# Nanobody variants against fluoroacetyl-CoA thioesterase

A lone tryptophan marks this binding site on fluoroacetyl-CoA thioesterase from Actinomycetes. It sits on a β-strand, beside a helix that runs into an acidic loop.

Target sequence: MVRISESAVHARSEWVVEPDDCASRWGNTGLEVLSTPAILGRMEKLCADALAGHLDDGEMTVGVEAVLHHRAPTPVGARVRYRVHADRVDRKIRFDFEVHDSAGTLVCDGTHLRAVIEVAGFQAKVSALAVR

Starting nanobody (VHH): DVQLVESGGGLVQPGGSLRLSCAASGFTISSYIMGWFRQAPGKEREFIGAIFKGLNYWFYAVSVKGRFTISRDNSKNTLYLQMNSLRPEDTAVYYCAASRSLRYFNSAKYDYWGQGTLVTVSS

Co-folded model of the target and the binder:
Amino acid sequence: MVRISESAVHARSEWVVEPDDCASRWGNTGLEVLSTPAILGRMEKLCADALAGHLDDGEMTVGVEAVLHHRAPTPVGARVRYRVHADRVDRKIRFDFEVHDSAGTLVCDGTHLRAVIEVAGFQAKVSALAVR
Amino acid sequence: DVQLVESGGGLVQPGGSLRLSCAASGFTISSYIMGWFRQAPGKEREFIGAIFKGLNYWFYAVSVKGRFTISRDNSKNTLYLQMNSLRPEDTAVYYCAASRSLRYFNSAKYDYWGQGTLVTVSS
């Protein structure tokens, strides 16, 4: 049985922008700035890990929706802070998130929706789809 | 022989600050999720926050958001809790703890605990 926590979730992470995080990886040759996909990946991972602390064994979350407003460029070598917040943990969890650089510039913000699943049941569902 | 030893507790006025330390021996704190909990008289142990092993991840309870900061010094194998803007409701015994489980909010998943240090916030 999924155990749902009513506690609010707050988490943050900090990263230095690396070449592998950059828009040049996505075909924008020579553009060495933090890419929107890299923001998505780090934000989603932070949300998932923050929720994992509130889940029972055998549970995880999967992403359902993400909305990103990428507001400012961030060069390689800059430090960025991710912050995520959800008011409560339930069957579906909606995060608000923000990303700031060390100068306090709002780099990106938005929302992210995740759903709690039971891992074994989800894997069985996926395996059934692959057999069709 | 694993030990976690908290220090830095004491009496402080409302609005004041304290910095708690948690010295670890017998294991390397960067390999664990390190957490802070507190327990006020007559209440259950409350999660305060955690810092992820080897990563730049922090998790905080809403009750301490913006007032408390967790940090660590790997060279001294020491975890810290900086507490600012203290209020009477922050009065509690503060514990540090270490876990290998991603279930950082669940106190039952923590393998090692310190003895606690008392913080009293009072005029």
């Amino acid at each position: 049985m999924v155990r749902i926590s009513e506690s609010a979730v707050h988490a943050r992470s900090e990263w230095v922008v690396e070449p592998d995080d950059c828009a040049s990886r996505w075909g924008n040759t020579g553009l060495e700035v933090l890419s929107t996909p890299a923001i998505l990946g780090r934000m989603e991972k932070l949300c998932a890990d923050a929720l994992a602390g509130h889940l029972d064994d055998g549970e995880m979350t999967v992403g359902v929706e993400a909305v990103l407003h990428h507001r400012a460029p961030t060069p390689v070598g800059a430090r960025v802070r991710y912050r995520v917040h959800a008011d409560r943990v339930d069957r579906k969890i909606r995060f608000d998130f923000e990303v700031h650089d060390s100068a306090g510039t709002l780099v990106c913000d938005g929302t992210h929706l995740r759903a709690v699943i039971e891992v074994a049941g989800f894997q069985a569902k996926v395996s059934a789809l692959a057999v069709r | 022989d694993v030990q976690l030893v908290e220090s830095g507790g004491g009496l402080v006025q409302p609005g004041g600050s304290l910095r708690l330390s948690c010295a670890a021996s017998g294991f390397t704190i960067s390999s664990y999720i390190m957490g802070w909990f507190r327990q006020a008289p007559g209440k259950e142990r409350e999660f305060i926050g955690a810092i992820f092993k080897g990563l730049n991840y922090w998790f905080y309870a809403v009750s301490v958001k913006g007032r408390f900061t967790i940090s660590r010094d790997n060279s001294k194998n020491t975890l810290y809790l900086q507490m600012n803007s203290l209020r009477p409701e922050d009065t509690a015994v503060y514990y540090c703890a270490a876990s290998r489980s991603l279930r950082y909010f669940n106190s039952a998943k923590y393998d090692y605990w310190g003895q606690g240090t008392l913080v009293t916030v009072s005029s």

Numbering is sequential along each chain and follows no antibody scheme. All structures and outcomes reflect a computational model's view of the interface, and none is a laboratory measurement.

Initially, the binder's CDR2 and adjoining framework form backbone hydrogen bonds with target strand residues H10, R12 and E14, while CDR3 covers the helix end and loop from A50 to D57. Each variant is built on the running best and compared with it.

## CDR3 at the helix end

F105V shrinks a CDR3 phenylalanine that lies against target S7 and H54 and bonds through its backbone to G53. The mutation is predicted to be beneficial and is carried forward. Valine keeps the backbone bond and touches G53 and H54, while binder R103 loses its hydrogen bond to target L55. A compact side chain may fit the helix end more easily than a ring.

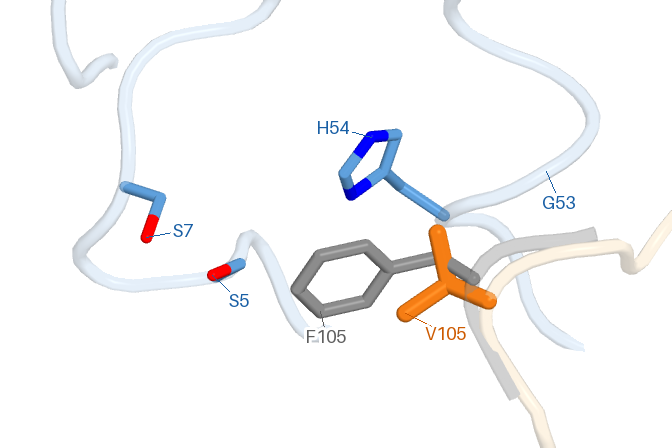
F105V beside target S5, S7, G53 and H54, with the old side chain gray, the new one orange and target residues blue. Throughout, dashed lines are the polar contacts of just the one model drawn; the text goes by what most predictions agree on, which may be fewer bonds.

N56I and Y57Q change neighboring CDR2 residues: the asparagine bonds to the backbone of target E14 and touches W15, and the tyrosine contacts S13, W15, L46 and D49. The pair is predicted to be neutral and is not kept. Isoleucine retains the backbone pairing and the W15 contact but cannot make asparagine's side-chain bond. Glutamine touches L46 and hydrogen-bonds to D49, which may offset the losses.

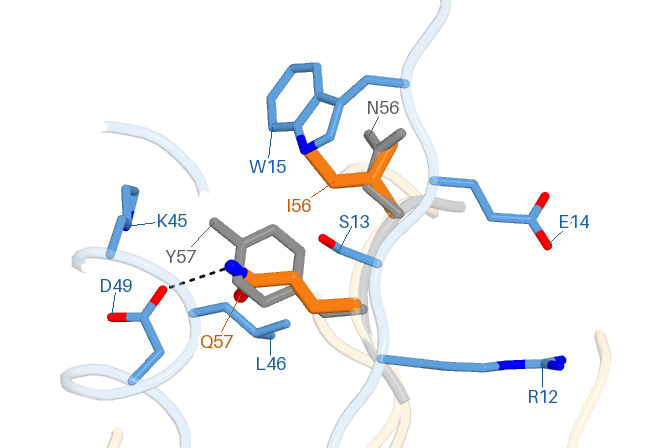
N56I and Y57Q with target residues including E14, W15, L46 and D49.

Y104L replaces a CDR3 tyrosine that rests on target A50 and G53 and hydrogen-bonds to the A50 backbone. The variant ranks far worse, and the model cannot place it reliably on the target. Alanine and glycine leave a shallow helix surface, which probably suits a flat ring with a polar tip better than a branched aliphatic group.

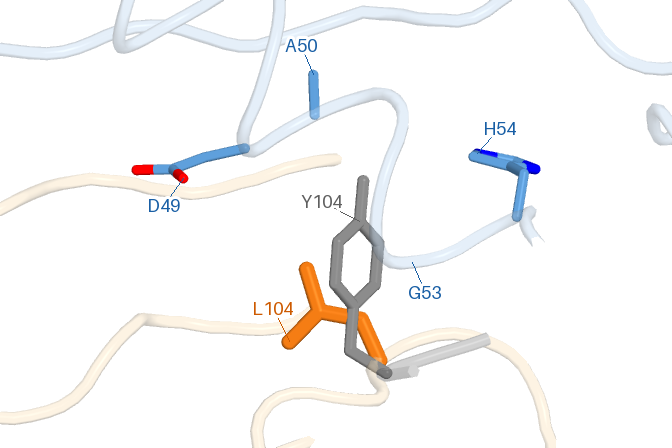
Y104L, overlaid on the earlier design's pose, with target D49, A50, G53 and H54.

## CDR2 along the strand

N56G removes the side chain that meets target E14 and W15, and W58L replaces an indole lying across R12, S13 and E14. Together they come out far behind in the prediction. Glycine has no stable contact, and leucine retains only the packing and backbone bond with R12. Binder L55 now touches target W15, while binder V62 leaves target H10. Reduced strand coverage and a more flexible backbone could both contribute.

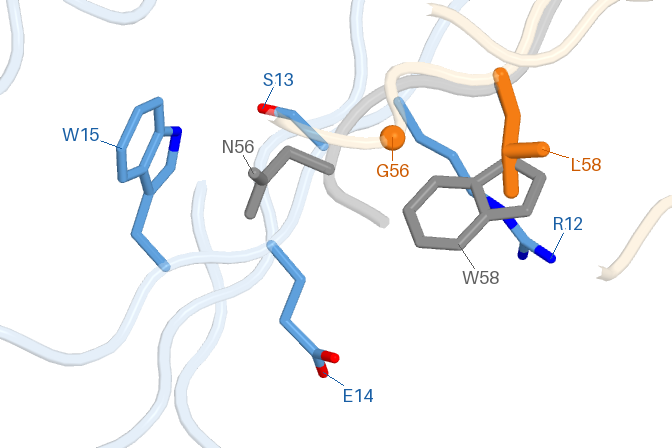
N56G and W58L beside target R12, S13, E14 and W15.

The next variant combines W58L with Y57I, which replaces the ring touching target S13, W15, L46 and D49. It is predicted to bind much more weakly. Isoleucine only grazes the strand and helix, leucine again reaches only R12, and binder N56 loses its side-chain bond to target E14. Removing both aromatics plausibly loosens CDR2, although this variant cannot apportion the cost.

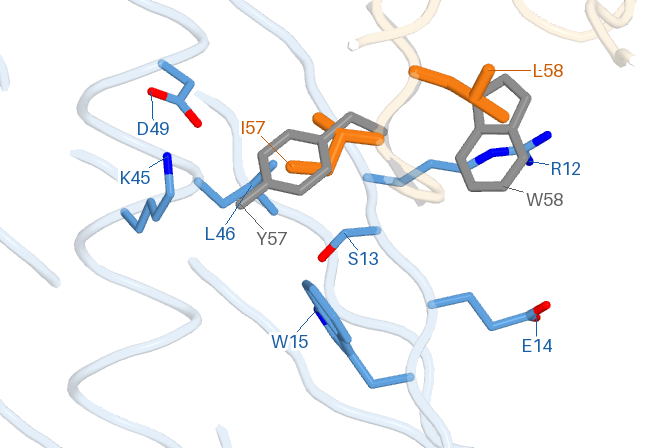
Y57I and W58L with target R12 to W15, K45, L46 and D49.

L55G removes the side chain of a CDR2 leucine that has no consistent target contact. The variant ranks better and becomes the running best. Glycine makes no consistent contact either, and binder Y57 loses its packing against target D49, so the contacts do not explain the gain. Glycine might ease the CDR2 turn by allowing backbone angles that leucine disfavors.

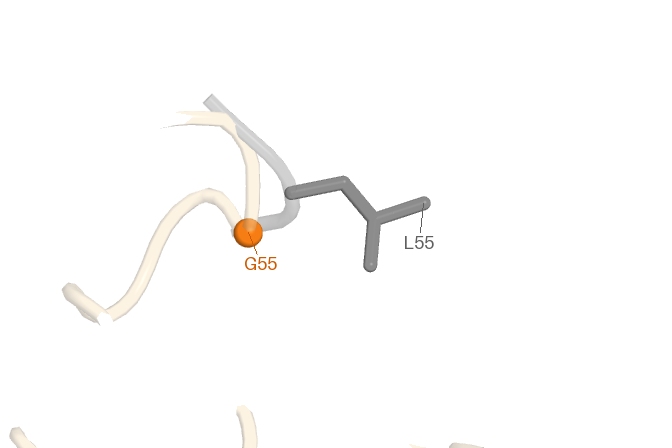
L55G in the binder, with no target residue near enough to be drawn.

## Contacts with the helix and acidic loop

Y57V trims the CDR2 ring that now touches target S13, W15 and L46, while L102K adds a charge at a CDR3 position whose only contact is a backbone bond to G53. The combination is predicted to boost binding, and both mutations are retained. Valine touches just S13. Lysine preserves the backbone bond and forms a salt bridge with target D49, though it also approaches the like-charged K45. The bridge may help, but neither mutation is tested alone.

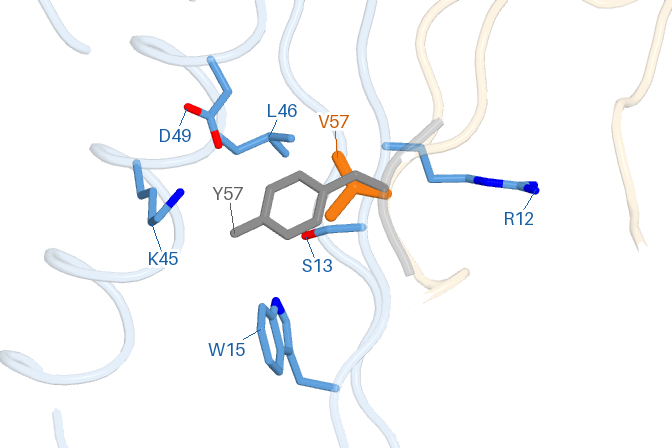
Y57V with target R12, S13, W15, K45, L46 and D49.

V105S puts a hydroxyl where the binder's valine touches target G53 and H54. The change is predicted to be neutral, so valine stays. Serine keeps the backbone pairing and adds hydrogen bonds to H54 and the G53 backbone, and binder Y104 also bonds to H54. These polar contacts seem to compensate for the lost packing, perhaps gaining no more because they replace bonds to water.

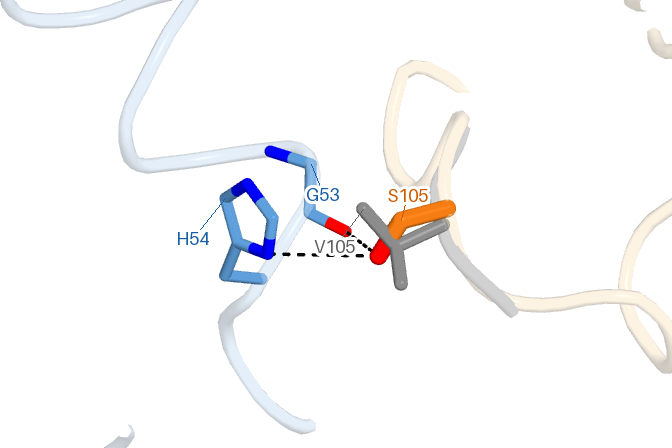
V105S next to target G53 and H54.

R103M replaces a CDR3 arginine that, in the running best, hydrogen-bonds to the backbones of target A52, D56 and E59, leans on target L55 and forms a salt bridge with D57. The mutation is predicted to be strongly deleterious. Methionine merely brushes A50 and G53, and binder K102 loses its links to D49 and G53. A long side chain is apparently insufficient without the guanidinium group, which can donate hydrogen bonds in several directions.

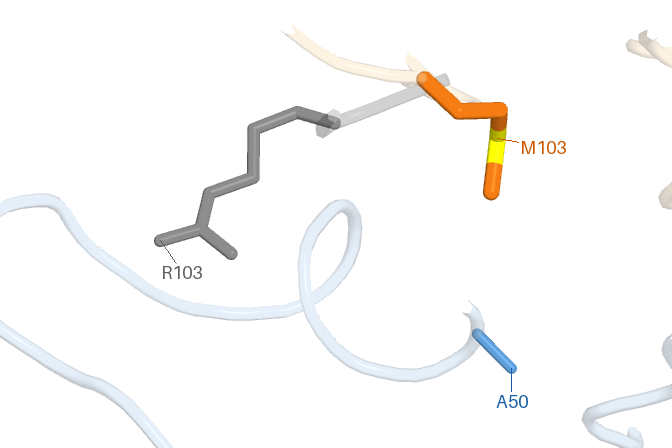
R103M near target A50, with the old binder overlaid on the new pose.

R103W exchanges the same loop-binding arginine for a large aromatic residue. This variant ranks far worse. Tryptophan lies against target G53 and D57 and bonds to the backbone of target L55, but binder K102 loses its salt bridge and binder V105 its backbone bond. A neutral, rigid indole probably cannot reproduce arginine's polar network, and its bulk may displace neighboring residues.

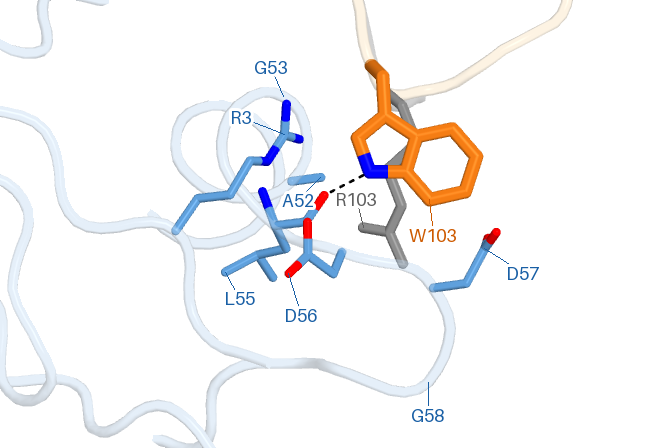
R103W with target R3, A52, G53 and L55 to G58.

## Side chains across the strand, loop and helix

W58L is now made alone, replacing the binder's indole over target R12, S13 and E14. It is predicted to diminish binding. Leucine keeps the backbone bond and packing at R12 but reaches neither S13 nor E14. With no other contact changing, the result suggests that tryptophan's broad surface adds something beyond backbone pairing, and that its loss contributed to the earlier double mutants' decline.

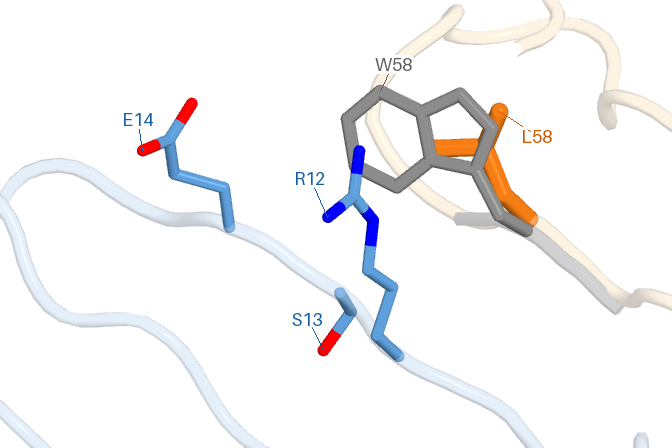
W58L alongside target R12, S13 and E14.

V57Y restores tyrosine where the binder's valine touches target S13, and R103K substitutes another cation for the arginine in contact with the acidic loop. The variant comes out behind in the prediction. Tyrosine regains W15 and L46. Lysine touches target D56 and D57 and retains the D57 salt bridge, but makes none of arginine's bonds to the backbone, and binder V105 loses its bond to G53. Charge alone seems inadequate at position 103, although V57Y may share the cost.

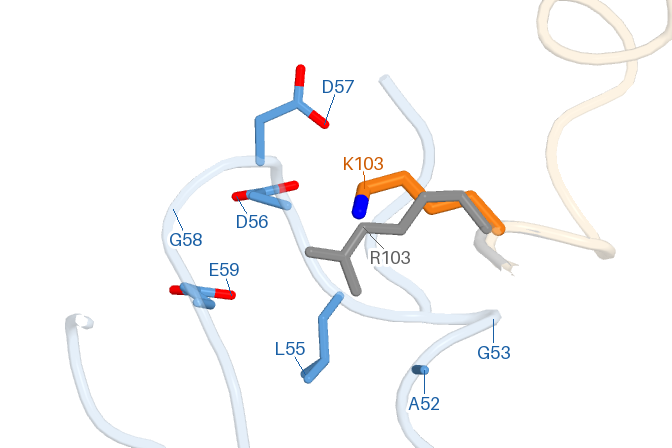
R103K with target A52, G53 and L55 to E59.

Y104M places a flexible thioether where the binder's tyrosine covers target A50 and G53. The variant ranks worse. Methionine touches only G53, and binder V105 loses its backbone bond, although binder K102 gains packing against D49. Methionine can perhaps occupy part of the ring's footprint, but it supplies no hydrogen bond to A50.

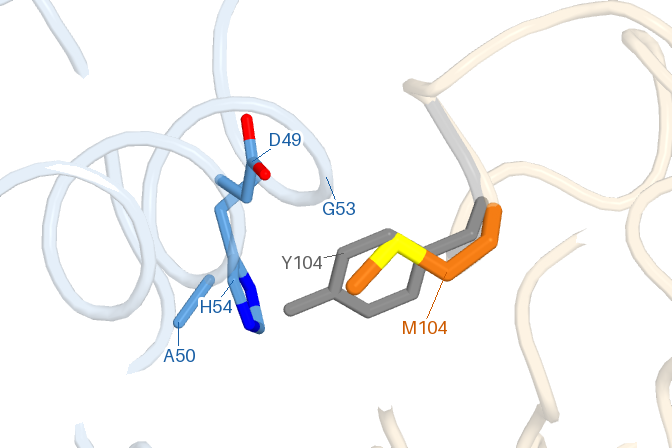
Y104M beside target D49, A50, G53 and H54.

Y104N substitutes a short amide for that tyrosine on target A50 and G53. It is predicted to be strongly deleterious, and no dependable binding geometry emerges. Taken with leucine and methionine, this suggests that neither polarity nor hydrophobicity suffices alone. Tyrosine offers both, along with the reach to bond to the A50 backbone.

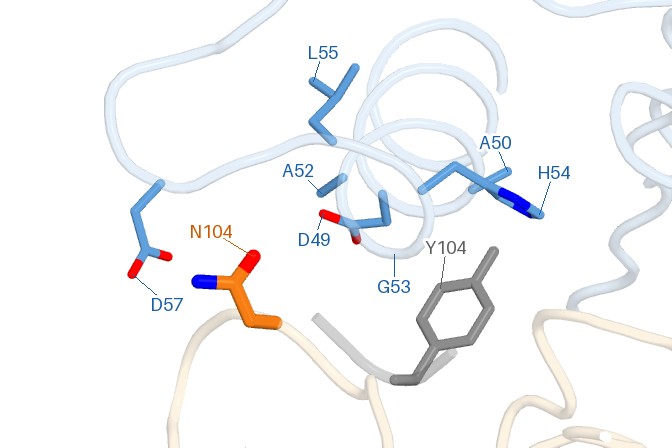
Y104N, superposed on the earlier design's pose, with target residues including A50, G53 and H54.

## Polar surfaces facing CDR2 and CDR3

V57T adds a hydroxyl at the contact with target S13, while K102D reverses the charge of the binder lysine lying near target D49 and K45. The variant ranks about level with the running best, which is unchanged. Threonine still touches S13, and aspartate keeps the G53 backbone bond and contacts A52. The D49 salt bridge disappears, as does that between binder R103 and target D57. Neither bridge therefore appears indispensable, though relief of repulsion from K45 may compensate.

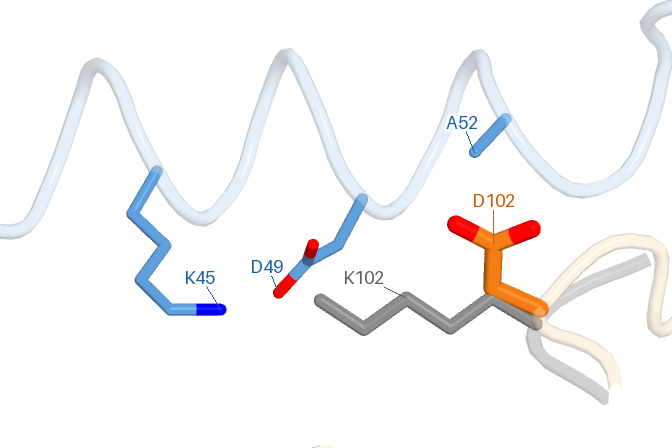
K102D with target K45, D49 and A52.

N56K introduces a long cation in place of the CDR2 asparagine bonded to the backbone of target E14. The variant is predicted to bind far more weakly. The nanobody adopts a different pose, with lysine bonding to the backbone of target L55 in the loop. Because isoleucine is tolerated here alongside Y57Q, lysine's length or charge is a likelier cause than the missing amide alone.

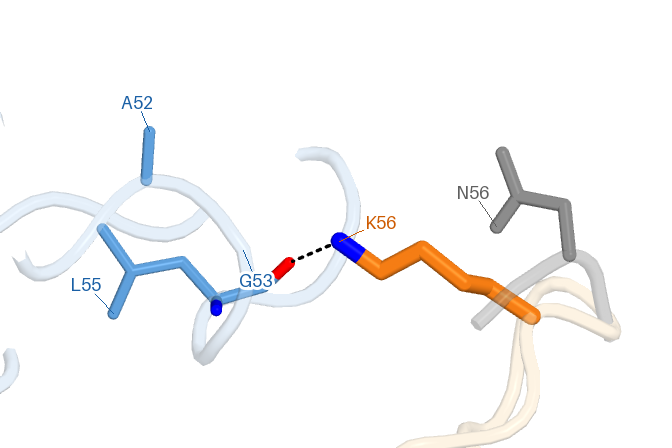
N56K near target A52, G53 and L55, with the old binder superposed on the new pose.

F52S removes a CDR2 ring resting against target D49, and V105D places an acid at the CDR3 contact with G53 and H54. The pair ranks far worse. Serine makes no lasting contact, while aspartate touches H54 and forms a salt bridge with target R3 but lacks the G53 bond. The pose shifts, so that binder N56 pairs with target R12 instead of E14 and binder W58 loses its backbone bond to R12. Either mutation could drive this slip along the strand.

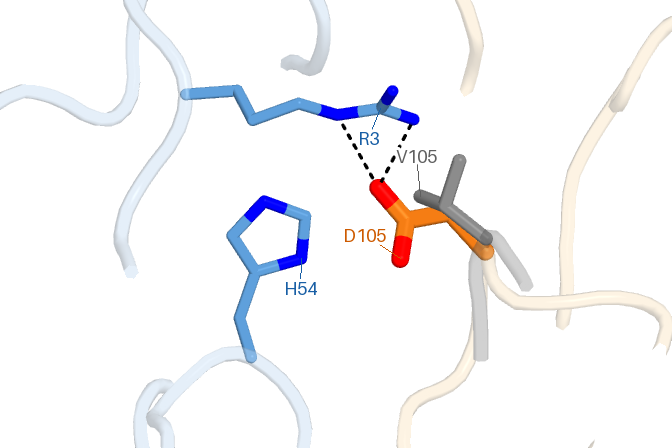
V105D with target R3 and H54, the old binder overlaid on the new pose.

## The whole interface

The best design overall carries L55G, Y57V, L102K and F105V. It ranks far better than the starting nanobody, and its interface is predicted with confidence.

Final sequence: DVQLVESGGGLVQPGGSLRLSCAASGFTISSYIMGWFRQAPGKEREFIGAIFKGGNVWFYAVSVKGRFTISRDNSKNTLYLQMNSLRPEDTAVYYCAASRSKRYVNSAKYDYWGQGTLVTVSS

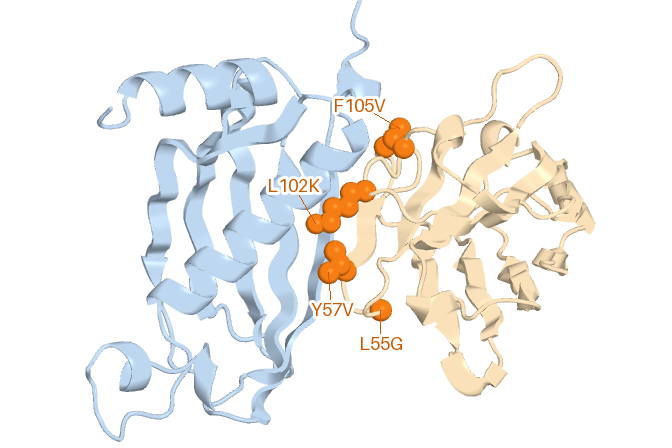
The final complex, with the target pale blue, the binder pale orange and side chains that differ from the start as orange spheres.

Along the strand, the predictions favor a binder whose positions 56, 58 and 60 pair with the backbones of target E14, R12 and H10. Tryptophan is preferred to leucine at 58, and asparagine suits 56. Binder F52 and F59 add packing against the helix, although neither is tested alone.

At the helix end and acidic loop, the clearest preferences are arginine at binder position 103, to hydrogen-bond to the target backbone, and tyrosine at 104, to cover A50 and G53. A small, uncharged residue such as valine or serine suits binder position 105, and glycine is favored over leucine at 55. Positions 57 and 102 appear more permissive, accepting valine with lysine or threonine with aspartate.

The predictions argue against replacing binder W58, R103 or Y104, placing lysine at 56, or combining serine at 52 with aspartate at 105. They favor preserving backbone hydrogen bonds and the key aromatic contacts over trading them for a new salt bridge.